# Mutating a minibinder against an ACT domain-containing protein

Target, an ACT domain-containing protein: MPEPLEMYDLSVPVEDGLATVERCAQALADAGVNIDAVNYSAAQDVKSIHLLVHDGVDAAGVLERALSAGVTCRPVHVYTLPNRPGILARYAGALVDAGLAIEFMYQATAKGVVVAAPDLDAVRAVFADAARNDSDQPAASPSN

Starting minibinder: METYVFRFTVEGVPFILTVVEDEDTDTVSGELRRADEDESGEKAFMFTGVTPEELDLLAKVFAKNMVKAN

Backbone model:
């Protein structure tokens, strides 16, 4: 597994719904800040938006100036996972077995997963171990 | 579950919006991407649990953002 990208997640209150989202997108575009991923959800009447960016300090400043509400900026890791069935469940299981807290996860690309956690270095170590163990059993004969 | 694919352009840039319906909640989910960045530039702009009207607006807002930011 390649080393993760170190990026930032921006989240803002979206109680006004799409008007706030449109303002965020416009403000970042006007400032020339690239959005690498968006995760907007209105499921179960809970609205949230996550915006993935490379420079969280610049982007948060842009949004804070454009909005009257606070902006949450979190360091995150972005992992490229192998394209195999059950791979996400296996890595999630490794985190559970290690007792690591995960604050949130979402998909950034077809194969990329954003992870926010209190201890990102520990998450990286667990994923590296899980990937290494996966490689150590590549063509082993299946037991019956 | 039913999946639809919509293709459109914004300022000459081609986009693909993939839509999945959820008949149980009467909502849709969508993924927006540029159609001309197949290699390594695929960004995941994801919208979950929205109405079709909301999805249309979100897709237009973020397609315009992708064009303007580049």
């Amino acid at each position: 597994m390649p080393e993760p990208l170190e990026m930032y997640d921006l989240s803002v209150p979206v109680e006004d719904g799409l008007a706030t989202v449109e303002r965020c997108a416009q403000a970042l575009a006007d400032a020339g800040v690239n959005i690498d991923a968006v995760n907007y959800s209105a499921a179960q009447d809970v609205k949230s938006i996550h915006l993935l960016v490379h420079d969280g300090v610049d982007a948060a400043g842009v949004l804070e100036r454009a909005l009257s509400a606070g902006v949450t900026c979190r360091p995150v890791h972005v992992y490229t996972l192998p394209n195999r069935p059950g791979i996400l469940a296996r890595y999630a299981g490794a985190l559970v077995d290690a007792g690591l807290a995960i604050e949130f996860m979402y998909q950034a690309t077809a194969k990329g997963v954003v992870v926010a956690a209190p201890d990102l270095d520990a998450v990286r170590a667990v994923f590296a171990d899980a990937a290494r163990n996966d490689s150590d059993q590549p063509a082993a004969s299946p037991s019956n | 579950m039913e999946t639809y694919v919509f293709r459109f352009t914004v300022e000459g840039v081609p986009f693909i919006l993939t839509v999945v319906e959820d008949e149980d909640t009467d909502t849709v989910s969508g993924e927006l991407r540029r159609a001309d960045e197949d290699e390594s530039g695929e960004k995941a702009f994801m919208f979950t649990g929205v109405t079709p009207e909301e999805l249309d607006l979100l897709a237009k807002v973020f397609a315009k953002n992708m064009v303007k930011a580049n």

Every structure and binding effect described here was predicted by computation rather than measured.

## 1. A44P and F47Y

The first mutant combined A44P with F47Y, and the predicted effect was negative. In the binder's fourth strand, Ala44 had formed backbone hydrogen bonds with target Val38 and Ala108. Proline, which has no amide hydrogen, kept only the first. That loss may have outweighed closer packing by Tyr47 against target Val38 and Tyr40. The starting design remained the incumbent.

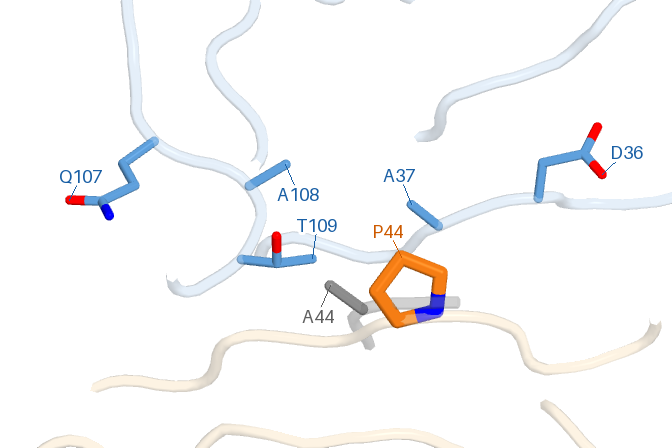
A44P, with the old side chain gray, the new one orange, and target residues including Ala37, Ala108 and Thr109 blue. In every panel, a dashed line is a polar contact in that particular model; a bond that most other predictions lack is treated as absent in the text.

## 2. A44T and V61I

With A44T and V61I, predicted affinity increased. Thr44 kept the backbone bond to target Val38 and hydrogen-bonded to the backbones of Ala108 and Thr109. On the binder's helix, the larger Ile61 lay against target Glu22, as valine had. Either mutation could have helped, and both were carried forward.

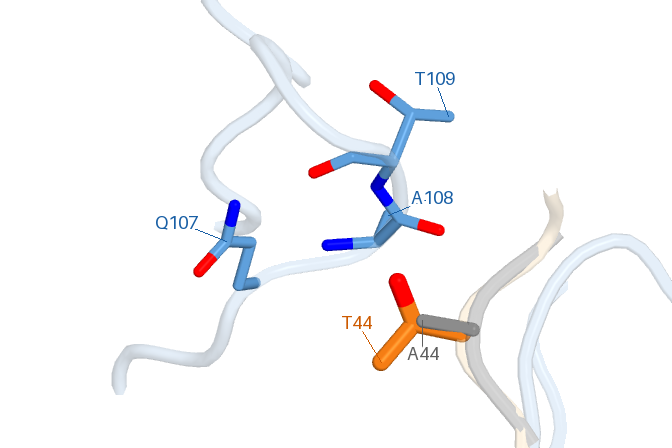
A44T beside target Gln107, Ala108 and Thr109.

## 3. T48E and M66K

T48E with M66K was computed to be strongly unfavorable. Binder Thr48 had paired with the backbones of target Tyr40 and Ala42 and touched Ser41. Glutamate retained only the Tyr40 bond, and binder Thr44 lost its bond to target Val38, suggesting a loosened strand. Binder position 66 had no stable contact before or after.

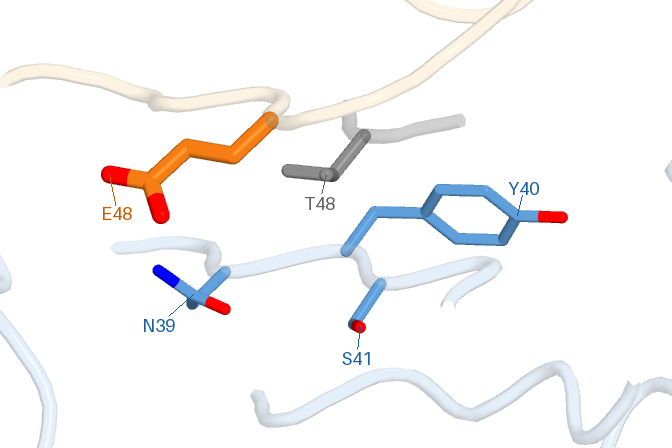
T48E near target Asn39, Tyr40 and Ser41.

## 4. L58R and F62R

Predicted affinity decreased sharply with L58R and F62R. On the binder's helix, Leu58 had covered target Leu18 and Tyr40, while Phe62 met target Val21, Ala25 and Val38. The mutant could not be placed reliably, plausibly because this hydrophobic surface cannot accommodate two buried charges.

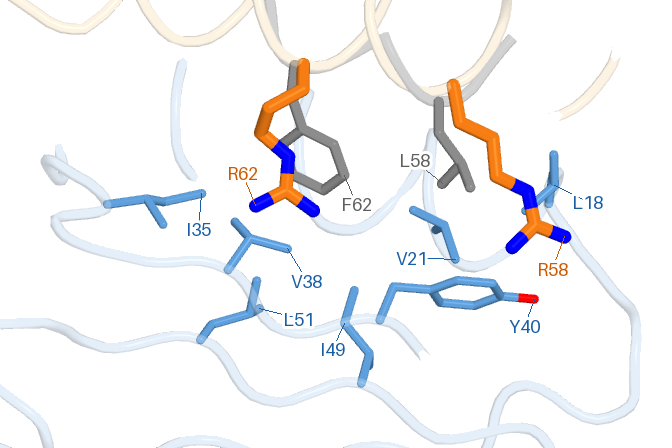
L58R and F62R overlaid on the incumbent's pose, near target Leu18, Val21, Val38 and Tyr40.

## 5. I61A and F62P

Pairing I61A with F62P had a large negative predicted effect and left the binding mode uncertain. Alanine shortened the side chain that had met target Glu22. Proline removed the aromatic ring from the target's hydrophobic patch and may also have distorted the binder's helix.

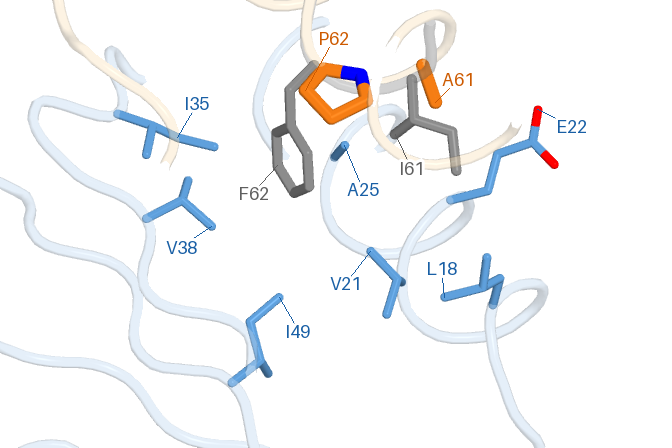
I61A and F62P superimposed on the incumbent's pose, near target Val21, Glu22 and Ala25.

## 6. E54R and I61M

The mutant carrying E54R and I61M was computed to be highly unfavorable. Binder Glu54 had rested against target Leu18, and Ile61 against target Glu22. One mutation reversed a charge and the other added flexibility, but no dependable complex emerged to show which mattered.

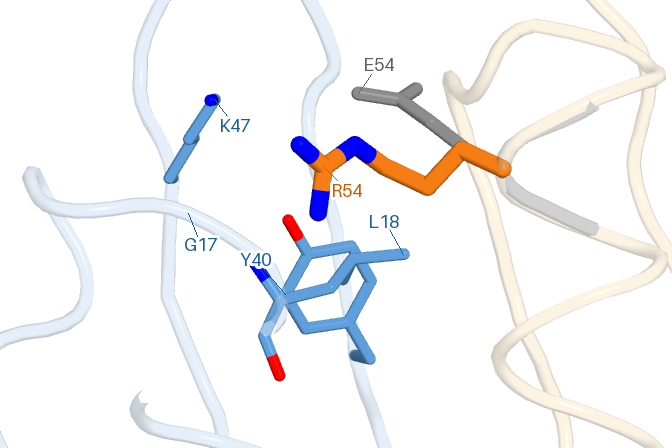
E54R overlaid on the incumbent's pose, near target Leu18, Tyr40 and Lys47.

## 7. V50F and N65E

V50F and N65E together greatly decreased predicted affinity. Binder Val50 had contacted target Tyr40, and Asn65 had hydrogen-bonded to the backbone of target Ala25. The new arrangement was unresolved. Phenylalanine may have been too bulky, and glutamate cannot donate a side-chain hydrogen bond as asparagine can.

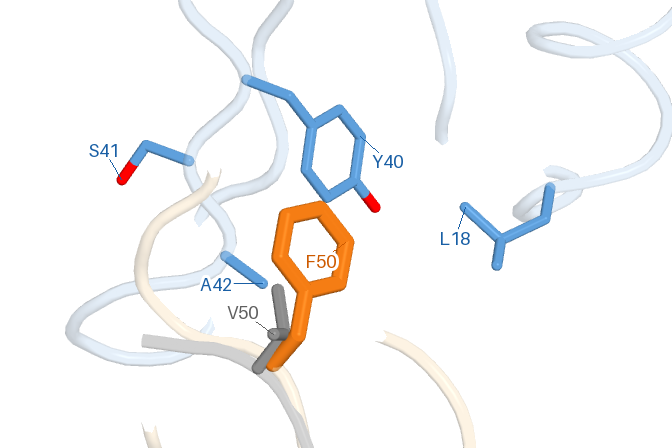
V50F placed on the incumbent's pose, near target Leu18, Tyr40 and Ala42.

## 8. F45R and F47N

For F45R with F47N, the predicted effect was strongly negative, with no trustworthy placement. Binder Phe45 had nestled against target Ile35, Ala37 and Val38, while Phe47 only grazed target Val38 and Tyr40. Replacing both rings with polar groups probably deprived the strand of its hydrophobic face.

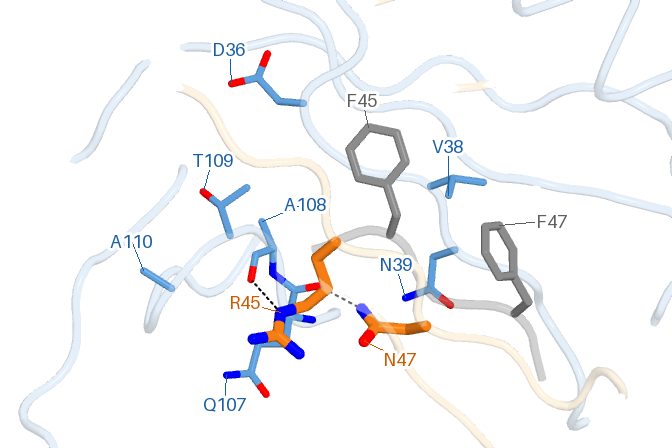
F45R and F47N near target Asp36, Val38 and Asn39.

## 9. E42A and L58I

E42A plus L58I was computed to be very unfavorable. In the binder's loop, Ala42 gave up glutamate's contact with target Ala110. On the helix, Ile58 still reached target Leu18 but lost Tyr40, perhaps because isoleucine branches closer to the backbone than leucine. Binder Phe45 also lost target Ile35.

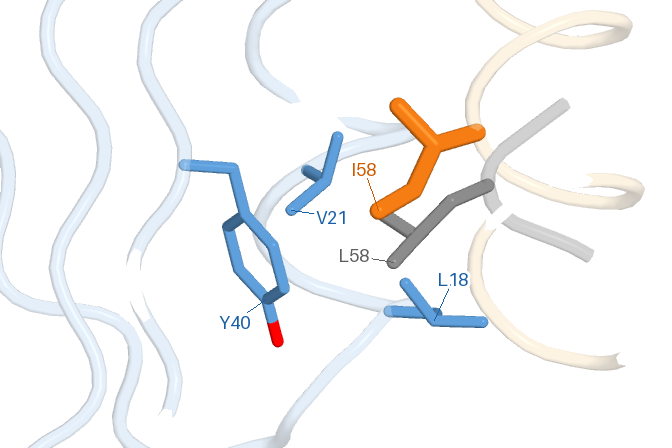
L58I beside target Leu18, Val21 and Tyr40.

## 10. T48S and F62Y

A large decrease in predicted affinity followed T48S and F62Y, and the mutant's contacts could not be assigned. Serine removed a methyl group from the binder's strand beside target Ser41. Tyrosine added a hydroxyl to the ring that had faced target Val21, Ala25 and Val38, where burying a polar group could be costly.

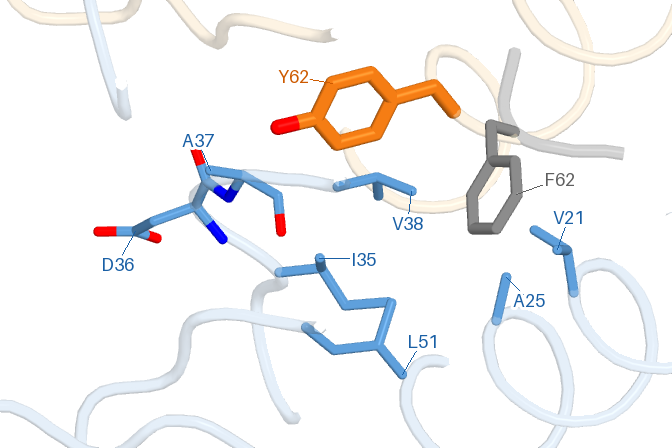
F62Y among target Val21, Ala25, Val38 and Leu51.

## 11. E42A and T44A

Combining E42A with T44A had a positive predicted effect. Binder Ala42 only brushed target residues 108 to 110, where glutamate had leaned on Ala110. The restored Ala44 gave up threonine's bond to target Thr109, regained backbone pairing with Ala108 and touched Gln107. Small side chains may suit this spot when present together. This mutant became the incumbent, retaining V61I.

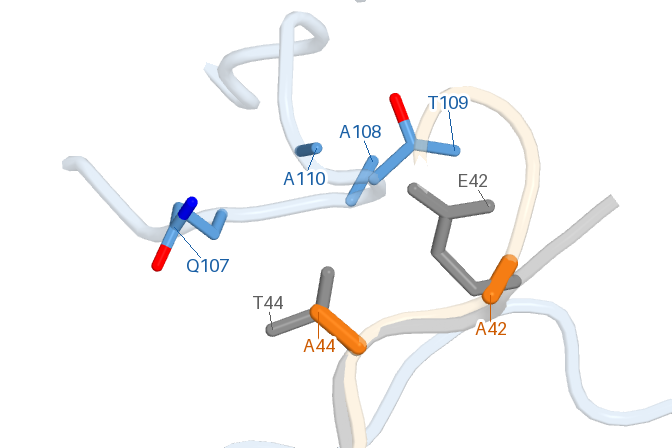
E42A and T44A beside target Gln107, Ala108, Thr109 and Ala110.

## 12. F45L and V50I

F45L and V50I were computed to be strongly unfavorable as a pair, yielding no reliable complex. Both preserved hydrophobicity, so shape may have mattered: leucine offered less surface to target Ile35, Ala37 and Val38, and isoleucine added bulk near target Tyr40.

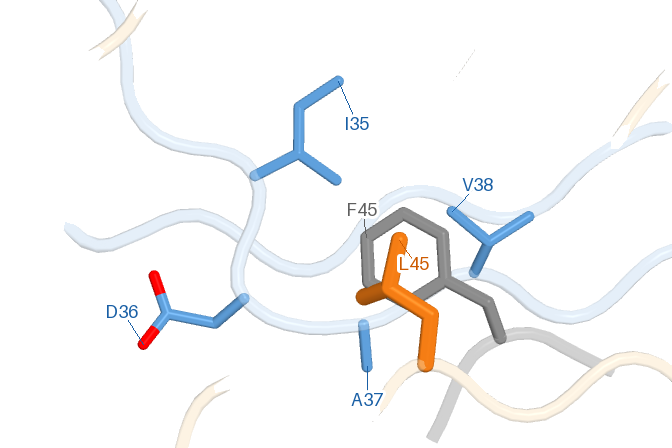
F45L near target Ile35, Ala37 and Val38.

## 13. E54I and L58M

With E54I and L58M, predicted affinity decreased steeply. Binder Ile54 kept the contact with target Leu18, and Met58 added target Val21 and Ile49 to leucine's partners. However, binder Ala44 lost target Gln107 and its bond to Ala108, and Phe45 lost target Ile35. Extra packing by the helix may have come at the strand's expense.

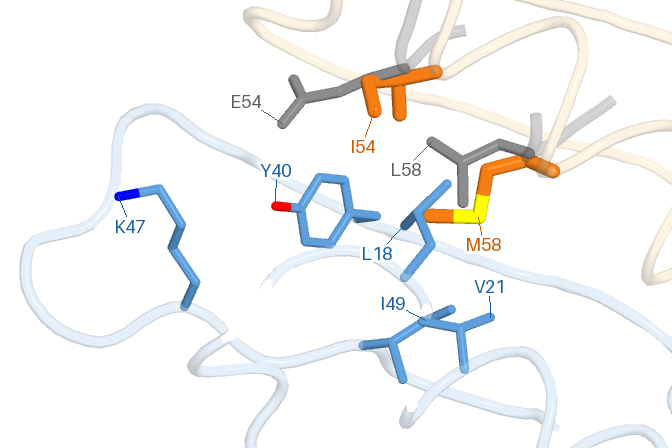
E54I and L58M near target Leu18, Val21, Tyr40 and Ile49.

## 14. L58A and I61V

The predicted effect of L58A with I61V was very negative. Binder Val61 still met target Glu22, but Ala58 scarcely reached target Leu18 and lost Tyr40, probably leaving a gap. Farther away, binder Ala44 lost its backbone bond to target Val38.

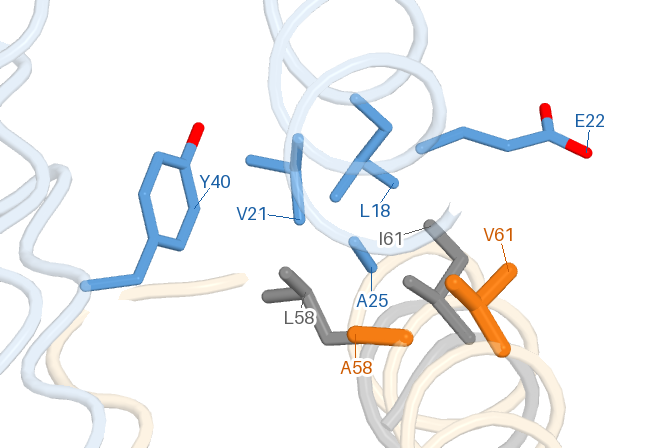
L58A and I61V facing target Leu18, Glu22 and Tyr40.

## 15. F47Y and F62L

F47Y with F62L greatly decreased predicted affinity. Binder Tyr47 drew closer to target Val38 and Tyr40, but Leu62 traded the ring's contacts with target Val21, Ala25, Val38 and Leu51 for Ile35. Leucine seemed too small to span the patch, and a new salt bridge from binder Lys43 to target Asp36 did not compensate.

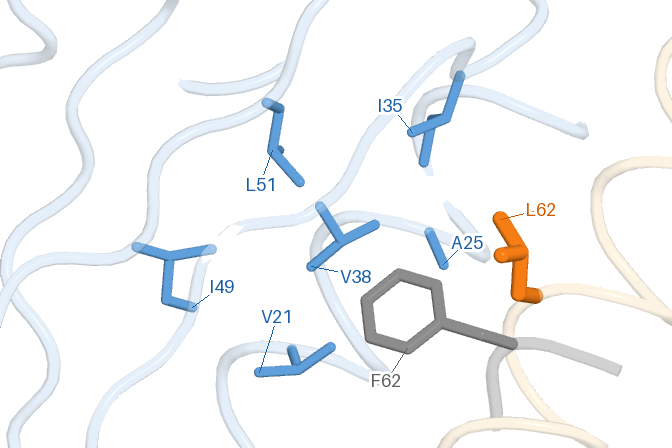
F62L among target Val21, Ala25, Ile35, Val38 and Leu51.

## 16. K43L and L58F

Together, K43L and L58F were computed to be highly unfavorable. Binder Leu43 stayed against target Asp36 but could not reproduce lysine's hydrogen bond to Asn34. Binder Phe58 kept target Leu18 yet lost Tyr40, and Phe62 lost target Leu51, suggesting that the added ring fitted poorly.

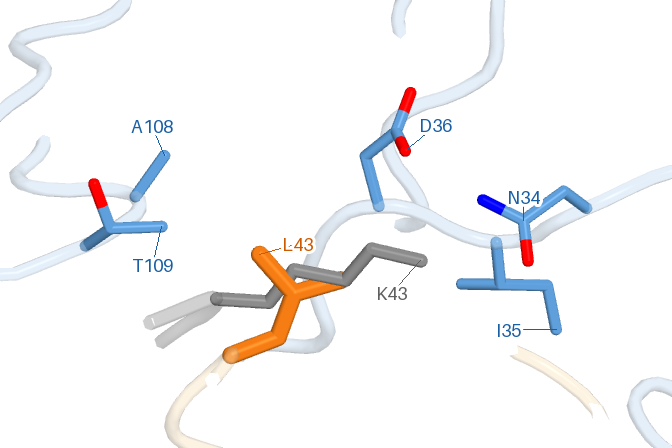
K43L beside target Asn34, Ile35 and Asp36.

## What the predictions favored

The best design was mutant 11, which differed from the start by E42A and V61I and had much higher predicted affinity. Neither mutation was tested alone.

Final sequence: METYVFRFTVEGVPFILTVVEDEDTDTVSGELRRADEDESGAKAFMFTGVTPEELDLLAKIFAKNMVKAN

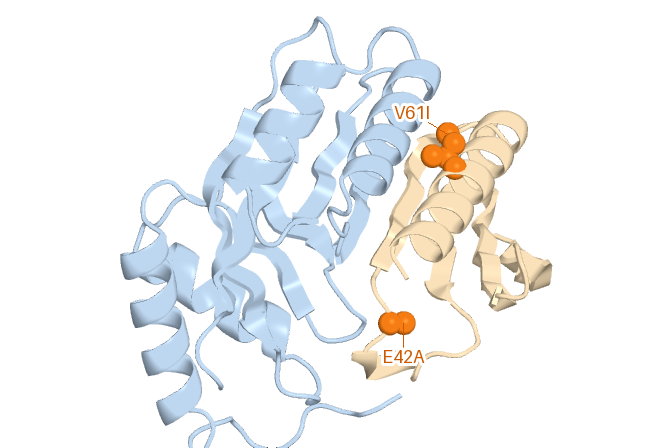
The final complex, with the target pale blue, the binder pale orange, and the E42A and V61I side chains as orange spheres.

The predictions favored a binder strand paired with the target's backbone, through Ala44, Met46 and Thr48 bonding to target Val38, Tyr40, Ala42 and Ala108. Binder position 44 accepted alanine or threonine, with alanine at both 42 and 44 in the best design.

They also favored closely fitted hydrophobic side chains on the binder: Phe45 against target Ile35, Ala37 and Val38, Val50 against Tyr40, Leu58 across Leu18 and Tyr40, Ile61 against Glu22, and Phe62 across Val21, Ala25, Val38 and Leu51. Around these, binder Lys43, Lys64, Asn65 and Lys68 made polar contacts with target Asn34, Gln26, Ala25 and Asp30, respectively.

Because mutations came in pairs, individual blame remained uncertain. Still, the predictions argued against proline in the strand or helix, charges on the hydrophobic face, and even conservative replacements at binder positions 45, 48, 50, 58 and 62.